User: The target is a bacterial protein annotated as viral late gene transcription factor 3 zinc ribbon domain-containing protein, possibly just one domain of it: MNEMTCKKCGSNDFIEAEDYKVCMFCRTRYLIKKEIKSPTSTISVHDDIKMLLEKCKRDPANARRYANLILDINPSNAEARAILGRY

The starting design is a 68-residue minibinder: SMVARMRNIVRLMEALATTPEQQELLRQAQQILQELVQLERQGGTEEQEDPILARMYRTIRRFKAALS

A model of the two together, with the target as the first chain:
């Protein structure tokens, strides 16, 4: 389990995330620690929402375009829905 | 940079994809990343970049849902 060679494909190429490493070839996941974060939580574009909201403030003429991008990230974002008049 | 951020996300998707649905969404994300890379090389504008980002954000969201 802690081998640096992927058991499924034999690759030595791994990417290391917060709590696990993943074979870059076959994508098999291996625990580094006992704590396992949901794989969903490791893919984050939350900072992109913050950036887009700042763009809405900085460039109001294009605020609707930025708000549409925010809804592509999170369709339930209240700030973007308010900018677009959608609830 | 946006390309660097999206490249990192695609690398995470490559590391996590296991099912055929997840792999197809990964393939789509890889194609979209190449579109972003090409636009950056051409010196494209934010207005040209945004439709590509919209597609990437939707693909990432679908991938995260497929992981659940």
């Amino acid at each position: 389990m802690n081998e640096m060679t992927c058991k499924k494909c034999g690759s030595n190429d791994f990417i290391e995330a917060e709590d696990y490493k993943v074979c870059m070839f076959c994508r098999t996941r291996y625990l580094i620690k006992k704590e396992i974060k949901s794989p969903t939580s490791t893919i984050s574009v939350h900072d992109d929402i913050k950036m887009l909201l700042e763009k809405c403030k900085r460039d109001p003429a294009n605020a609707r375009r930025y708000a549409n991008l925010i809804l592509d990230i999170n369709p339930s974002n209240a700030e973007a829905r308010a900018i677009l008049g959608r609830y | 940079s946006m390309v660097a951020r999206m490249r990192n996300i695609v690398r995470l998707m490559e590391a996590l994809a296991t099912t055929p649905e997840q792999q197809e969404l990964l393939r789509q994300a890889q194609q979209i990343l190449q579109e972003l890379v090409q636009l950056e090389r051409q010196g494209g504008t934010e207005e040209q970049e945004d439709p590509i980002l919209a597609r990437m954000y939707r693909t990432i969201r679908r991938f995260k849902a497929a992981l659940s």

Where do they meet?

Expert: Binder helices 1 and 3 cover a largely helical site with adjoining loops. The binder's R5, E46, D50 and R58 form salt bridges with the target's D48, K55, R65 and D72, respectively. Binder Y57 lies against target D48, L69, D72 and I73, while binder L16, F63 and K64 gather around the target's loop residue I43. All structures and binding effects here are computed predictions, not laboratory measurements.

User: What does the first step, A54G in binder helix 3, do?

Expert: It gives a far better predicted binder, which becomes the parent sequence for further swaps. Both alanine and glycine only graze target L69 and D72, but the pose shifts. Removing the methyl group may let the helix settle more favorably.

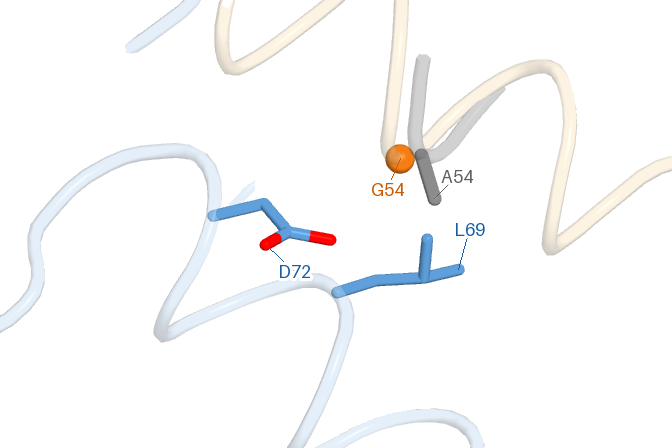
A54G beside target L69 and D72, with the old side chain gray, the new orange and target residues blue. Here and below, any dashes link polar atoms that lie close in one sampled model; some don't hold up in repeat predictions, and the text doesn't count them.

User: What about I60L with K64I?

Expert: This is a far poorer predicted binder, with no reliable placement. In the parent sequence, binder I60 brushes target I43 and V45, and binder K64 hydrogen-bonds to the backbone of I43. An isoleucine side chain cannot make that bond, though either swap could be responsible.

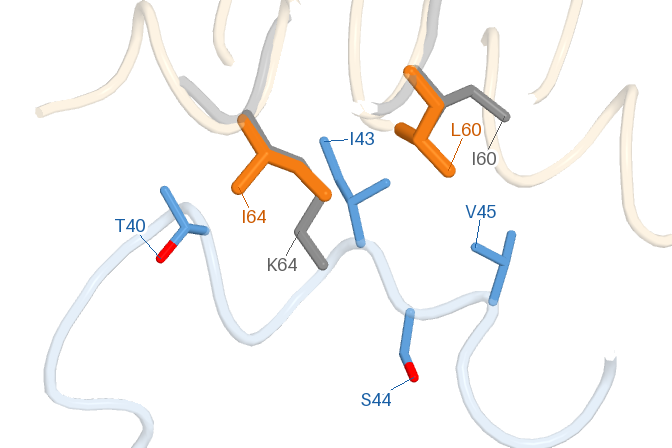
K64I and I60L overlaid on the parent pose near target I43, S44 and V45.

User: And R5Q with F63L?

Expert: The pair makes a far poorer predicted binder, whose position is uncertain. Glutamine lacks the charge for the salt bridge to target D48, and leucine offers target I43 less surface than phenylalanine. The two effects cannot be separated.

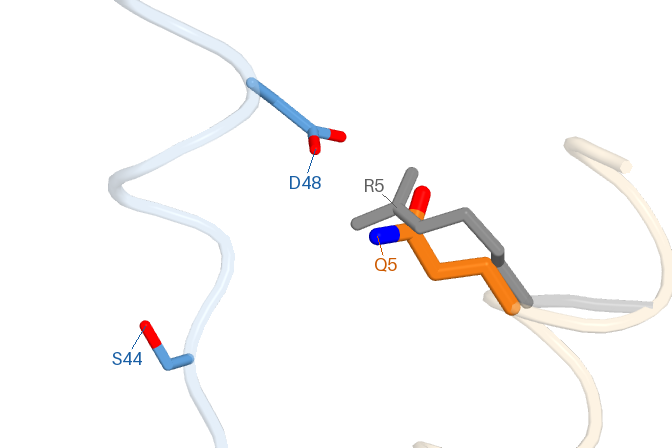
R5Q overlaid on the parent pose near target S44 and D48.

User: How does D50E fare?

Expert: It is a poorer predicted binder. Both acids rest against target R65 and L69 and form a salt bridge with R65, so the contacts do not explain the drop.

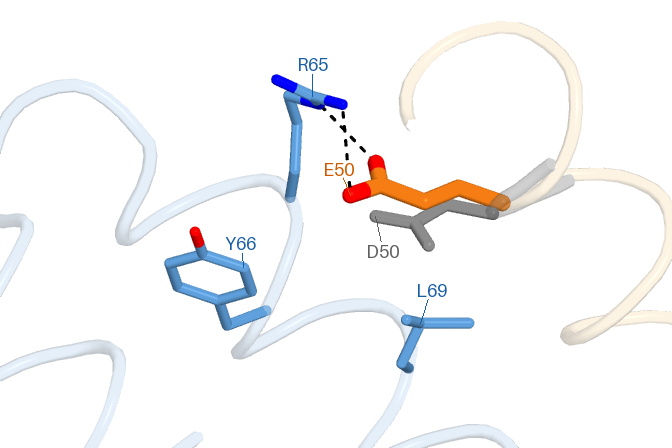
D50E with target R65, Y66 and L69.

User: What does E47A do?

Expert: Predicted binding is about the same, and the parent sequence stays. Glutamate leans on target R65 while alanine hardly reaches it, suggesting that this contact contributes little.

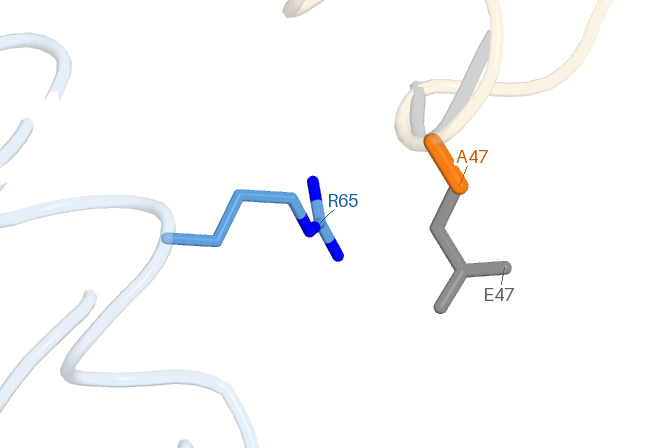
E47A beside target R65.

User: And R58L, further along helix 3?

Expert: That swap yields a far poorer predicted binder, without a dependable pose. Arginine lies against target D72 and pairs with its negative charge. Leucine is shorter and neutral, so the missing salt bridge is the likely cause.

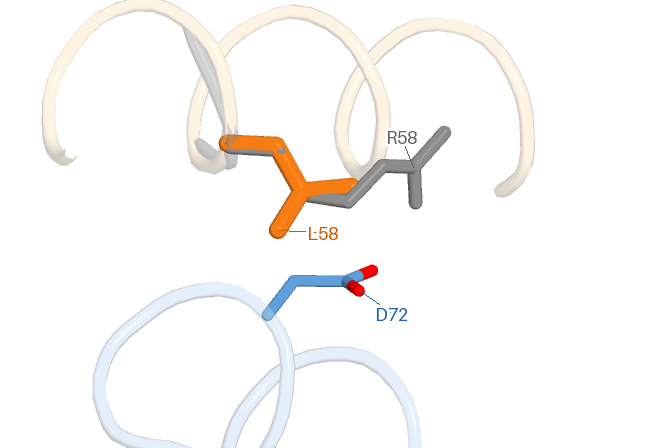
R58L overlaid on the parent pose beside target D72.

User: What happens with E47K and Y57M?

Expert: The variant is a far poorer predicted binder and cannot be placed with confidence. Binder Y57 touches target V45, D48, L69, D72 and I73 and hydrogen-bonds to D48, whereas methionine has neither ring nor hydroxyl. E47K also puts a positive charge where glutamate meets target R65. Either could hurt.

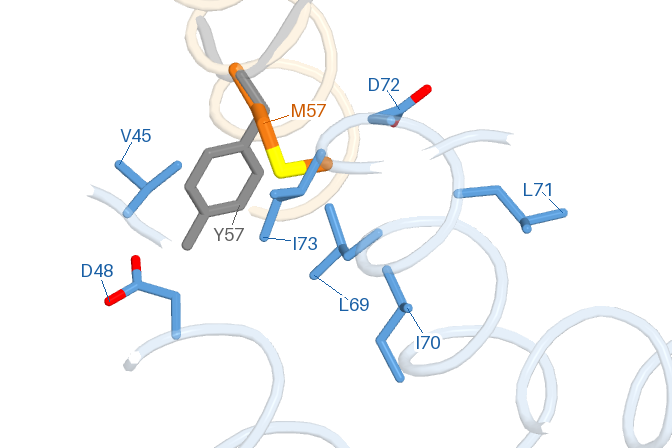
Y57M overlaid on the parent pose among target V45, D48, L69, D72 and I73.

User: What about L12E in helix 1?

Expert: It is a better predicted binder and becomes the parent sequence. Leucine sits against target I43, whereas glutamate only skims T42 and I43. The pose shifts and binder R5 gains close contact with target D48, so the benefit may be indirect.

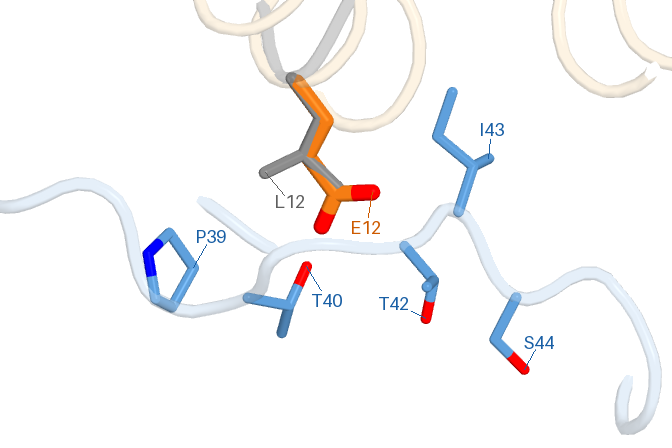
L12E near target T42, I43 and S44.

User: And K64W?

Expert: This step produces a far poorer predicted binder. Tryptophan still meets target I43 but loses lysine's hydrogen bond to its backbone. The pose moves, and binder R5 and E47 lose packing against target D48 and R65, respectively. Bulk seems no substitute for a polar contact here.

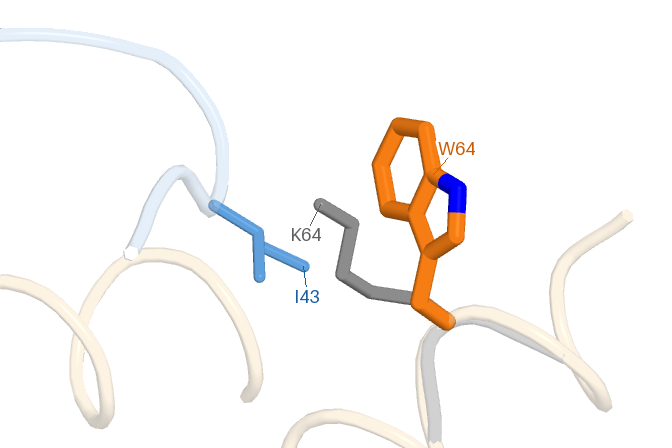
K64W beside target I43.

User: How do P51K and R61Y do together?

Expert: They make a better predicted binder, and both carry forward. Binder position 51 has no consistent target contact before or after. At 61, tyrosine gives up a hydrogen bond to the backbone of target D72 but stays against P75. Aromatic rings pack well on proline, and removing the binder's own proline may steady helix 3, so neither swap gets sole credit.

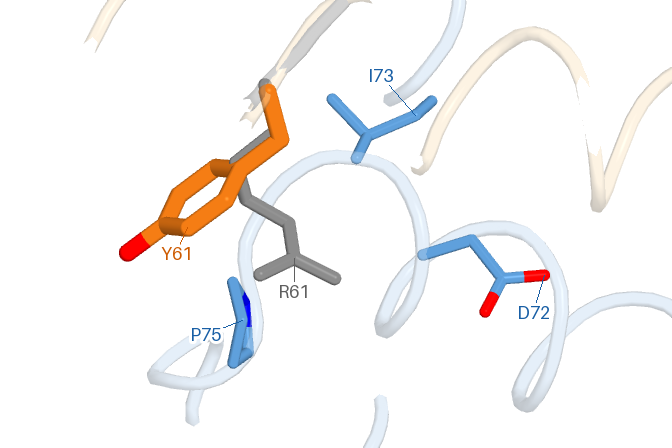
R61Y with target D72, I73 and P75.

User: What about R5K with E12A?

Expert: The result is a comparable predicted binder, so the parent sequence stands. Lysine keeps the salt bridge to target D48 but lacks arginine's packing there and its hydrogen bond to the backbone of target S44. Alanine drops faint contacts with target T42 and I43. Positive charge may be what matters most at binder position 5.

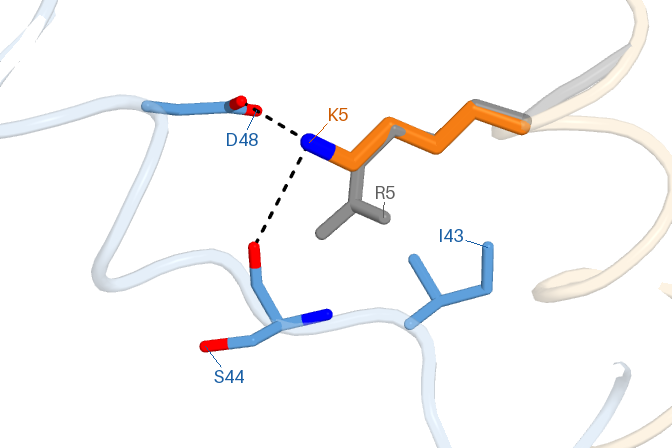
R5K with target I43, S44 and D48.

User: What does D50E do in this parent sequence?

Expert: Here it gives a far poorer predicted binder. The salt bridge to target R65 and contact with L69 persist, but binder R5 no longer packs against target D48. Perhaps the extra methylene disturbs how the binder sits.

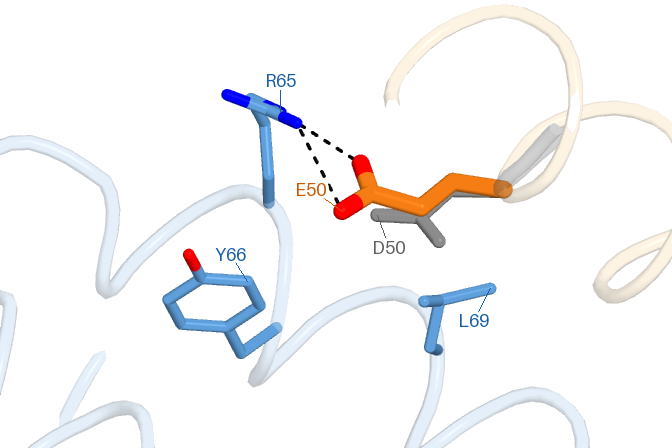
D50E near target R65, Y66 and L69.

User: And M2F with L53E?

Expert: That combination is a poorer predicted binder. Binder position 2 still grazes target D48 but leaves M51, while position 53 still grazes target L69. In the shifted pose, binder I9 gains contact with target I43, and binder E46 trades target K55 for R65. Binder R5 loses its bond to the target's S44 backbone and its packing on D48, which may outweigh the gains.

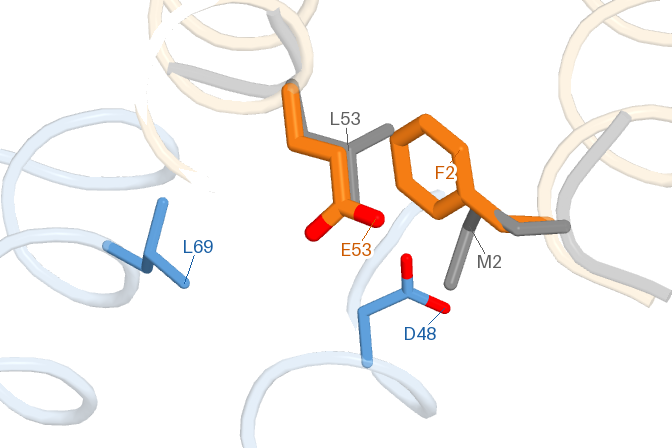
M2F and L53E with target D48 and L69.

User: What comes of R5V with D50N?

Expert: A far poorer predicted binder results, with no trustworthy pose. The swaps remove the charges that pair with target D48 and R65, plausibly loosening both contacting helices at once.

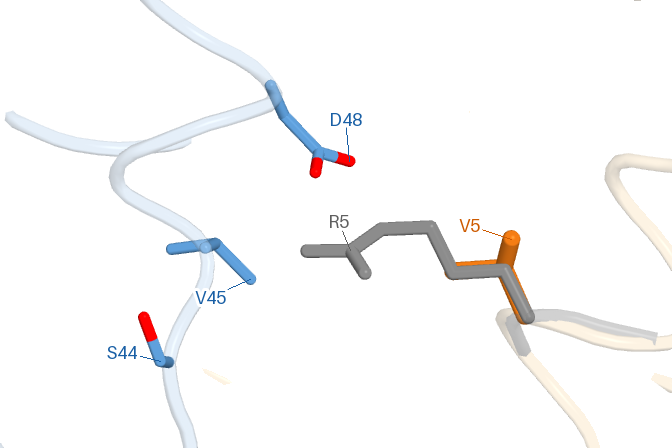
R5V overlaid on the parent pose near target S44, V45 and D48.

User: What about N8Q with K64E?

Expert: This is a better predicted binder and the new parent sequence. Binder Q8 lightly touches target S44, where asparagine has no stable contact. Binder E64 hydrogen-bonds to target H46, replacing lysine's contacts with I43. Binder M2 also settles against target M51, and binder R5 gains packing and another hydrogen bond with target S44. Either swap may drive the improvement.

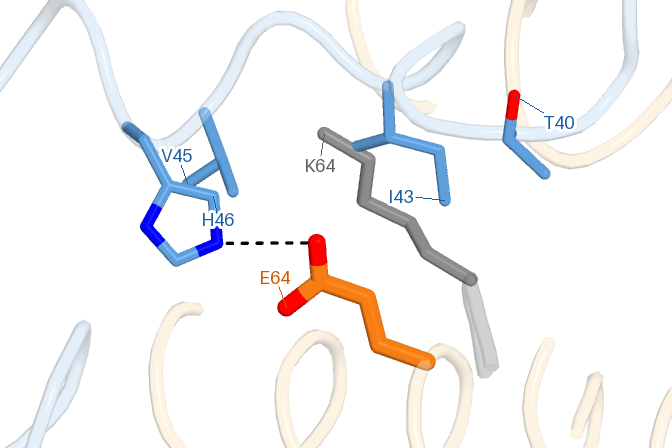
K64E with target I43, V45 and H46.

User: How does I9M in helix 1 fare?

Expert: It makes a poorer predicted binder. Both side chains meet target V45, but binder M2 loses its packing on target M51, and binder E46 loses a salt bridge to target R65. Branched isoleucine may hold the interface more firmly than flexible methionine.

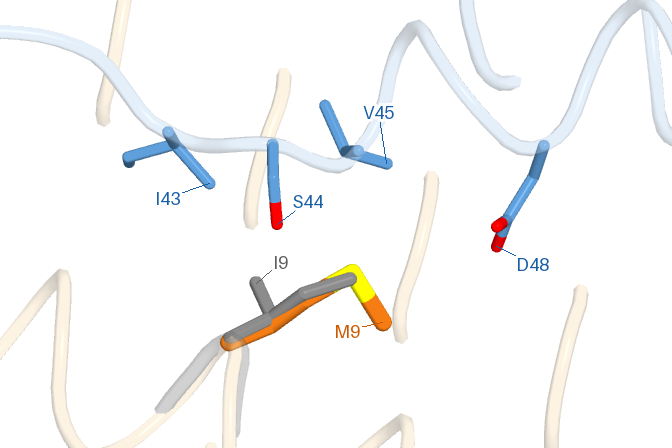
I9M among target I43, S44, V45 and D48.

User: And R5V with R58I?

Expert: Together they give a far poorer predicted binder, its placement unresolved. The parent's arginines pair with target D48 and D72, and binder R5 also hydrogen-bonds to target S44. Short hydrophobic side chains can do neither job, which probably explains the loss.

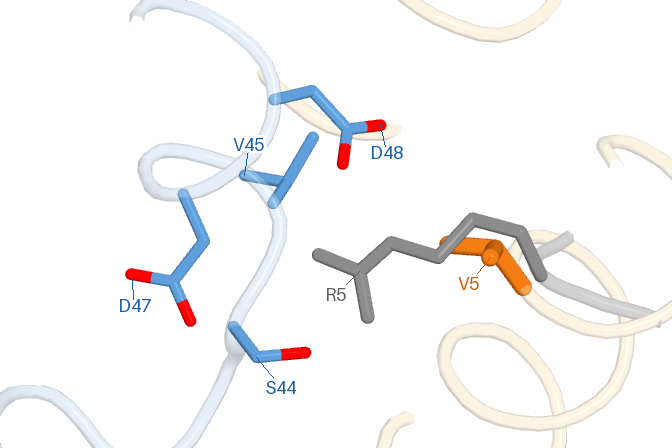
R5V overlaid on the parent pose beside target S44, D47 and D48.

User: What does Y61A do?

Expert: It is a far poorer predicted binder. Alanine loses the contact with target P75 and only brushes D72 and I73. Packing also disappears between binder R5 and target S44, and between binder E47 and D50 and target R65. The ring seems to brace the wider interface.

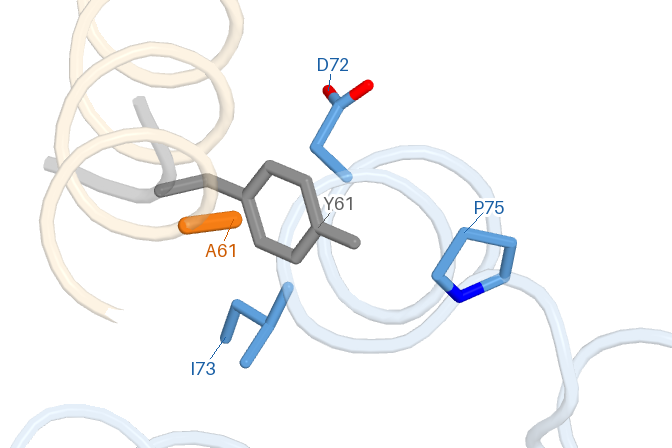
Y61A with target D72, I73 and P75.

User: And R5L with L67I?

Expert: This variant is a far poorer predicted binder, lacking a convincing pose. Leucine cannot reproduce arginine's polar bonds to target S44 and D48. Binder L67 scarcely reaches target I43, so R5L is the likelier cause, though it is not isolated.

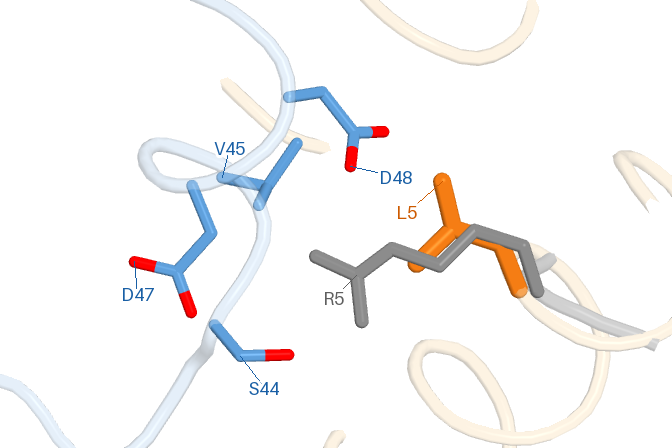
R5L overlaid on the parent pose near target S44, V45 and D48.

User: Which design is best overall?

Expert: The one carrying N8Q, L12E, P51K, A54G, R61Y and K64E is a far better predicted binder than the start, with a confidently modelled interface.

Its sequence is: SMVARMRQIVREMEALATTPEQQELLRQAQQILQELVQLERQGGTEEQEDKILGRMYRTIYRFEAALS

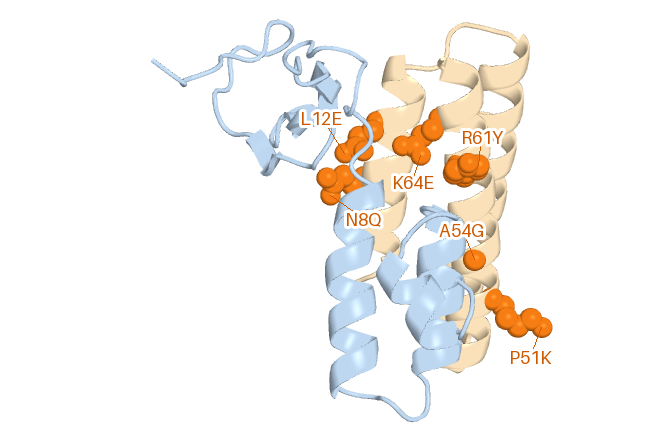
The final complex, with the target pale blue, the binder pale orange and side chains that differ from the start as orange spheres.

User: What does this target want from a binder?

Expert: The predictions favor matched charges around a hydrophobic patch. That means a positive residue at binder position 5 for target D48, arginine at 58 for target D72, and aspartate at 50 for target R65. Binder Y57 spans the patch around target L69 and I73, and binder Y61 covers target P75. Binder I9 and I60 meet target V45, while binder L16 and F63 meet target I43. Glycine suits binder position 54, and in the final model binder E12 and E64 hydrogen-bond to target S44 and H46, respectively.

The predictions disfavor leucine at binder position 58, the longer acid at 50, alanine at 61, tryptophan at 64 and methionine at 9. They also argue against neutral residues at 5 and methionine at 57, although that evidence comes only from paired swaps.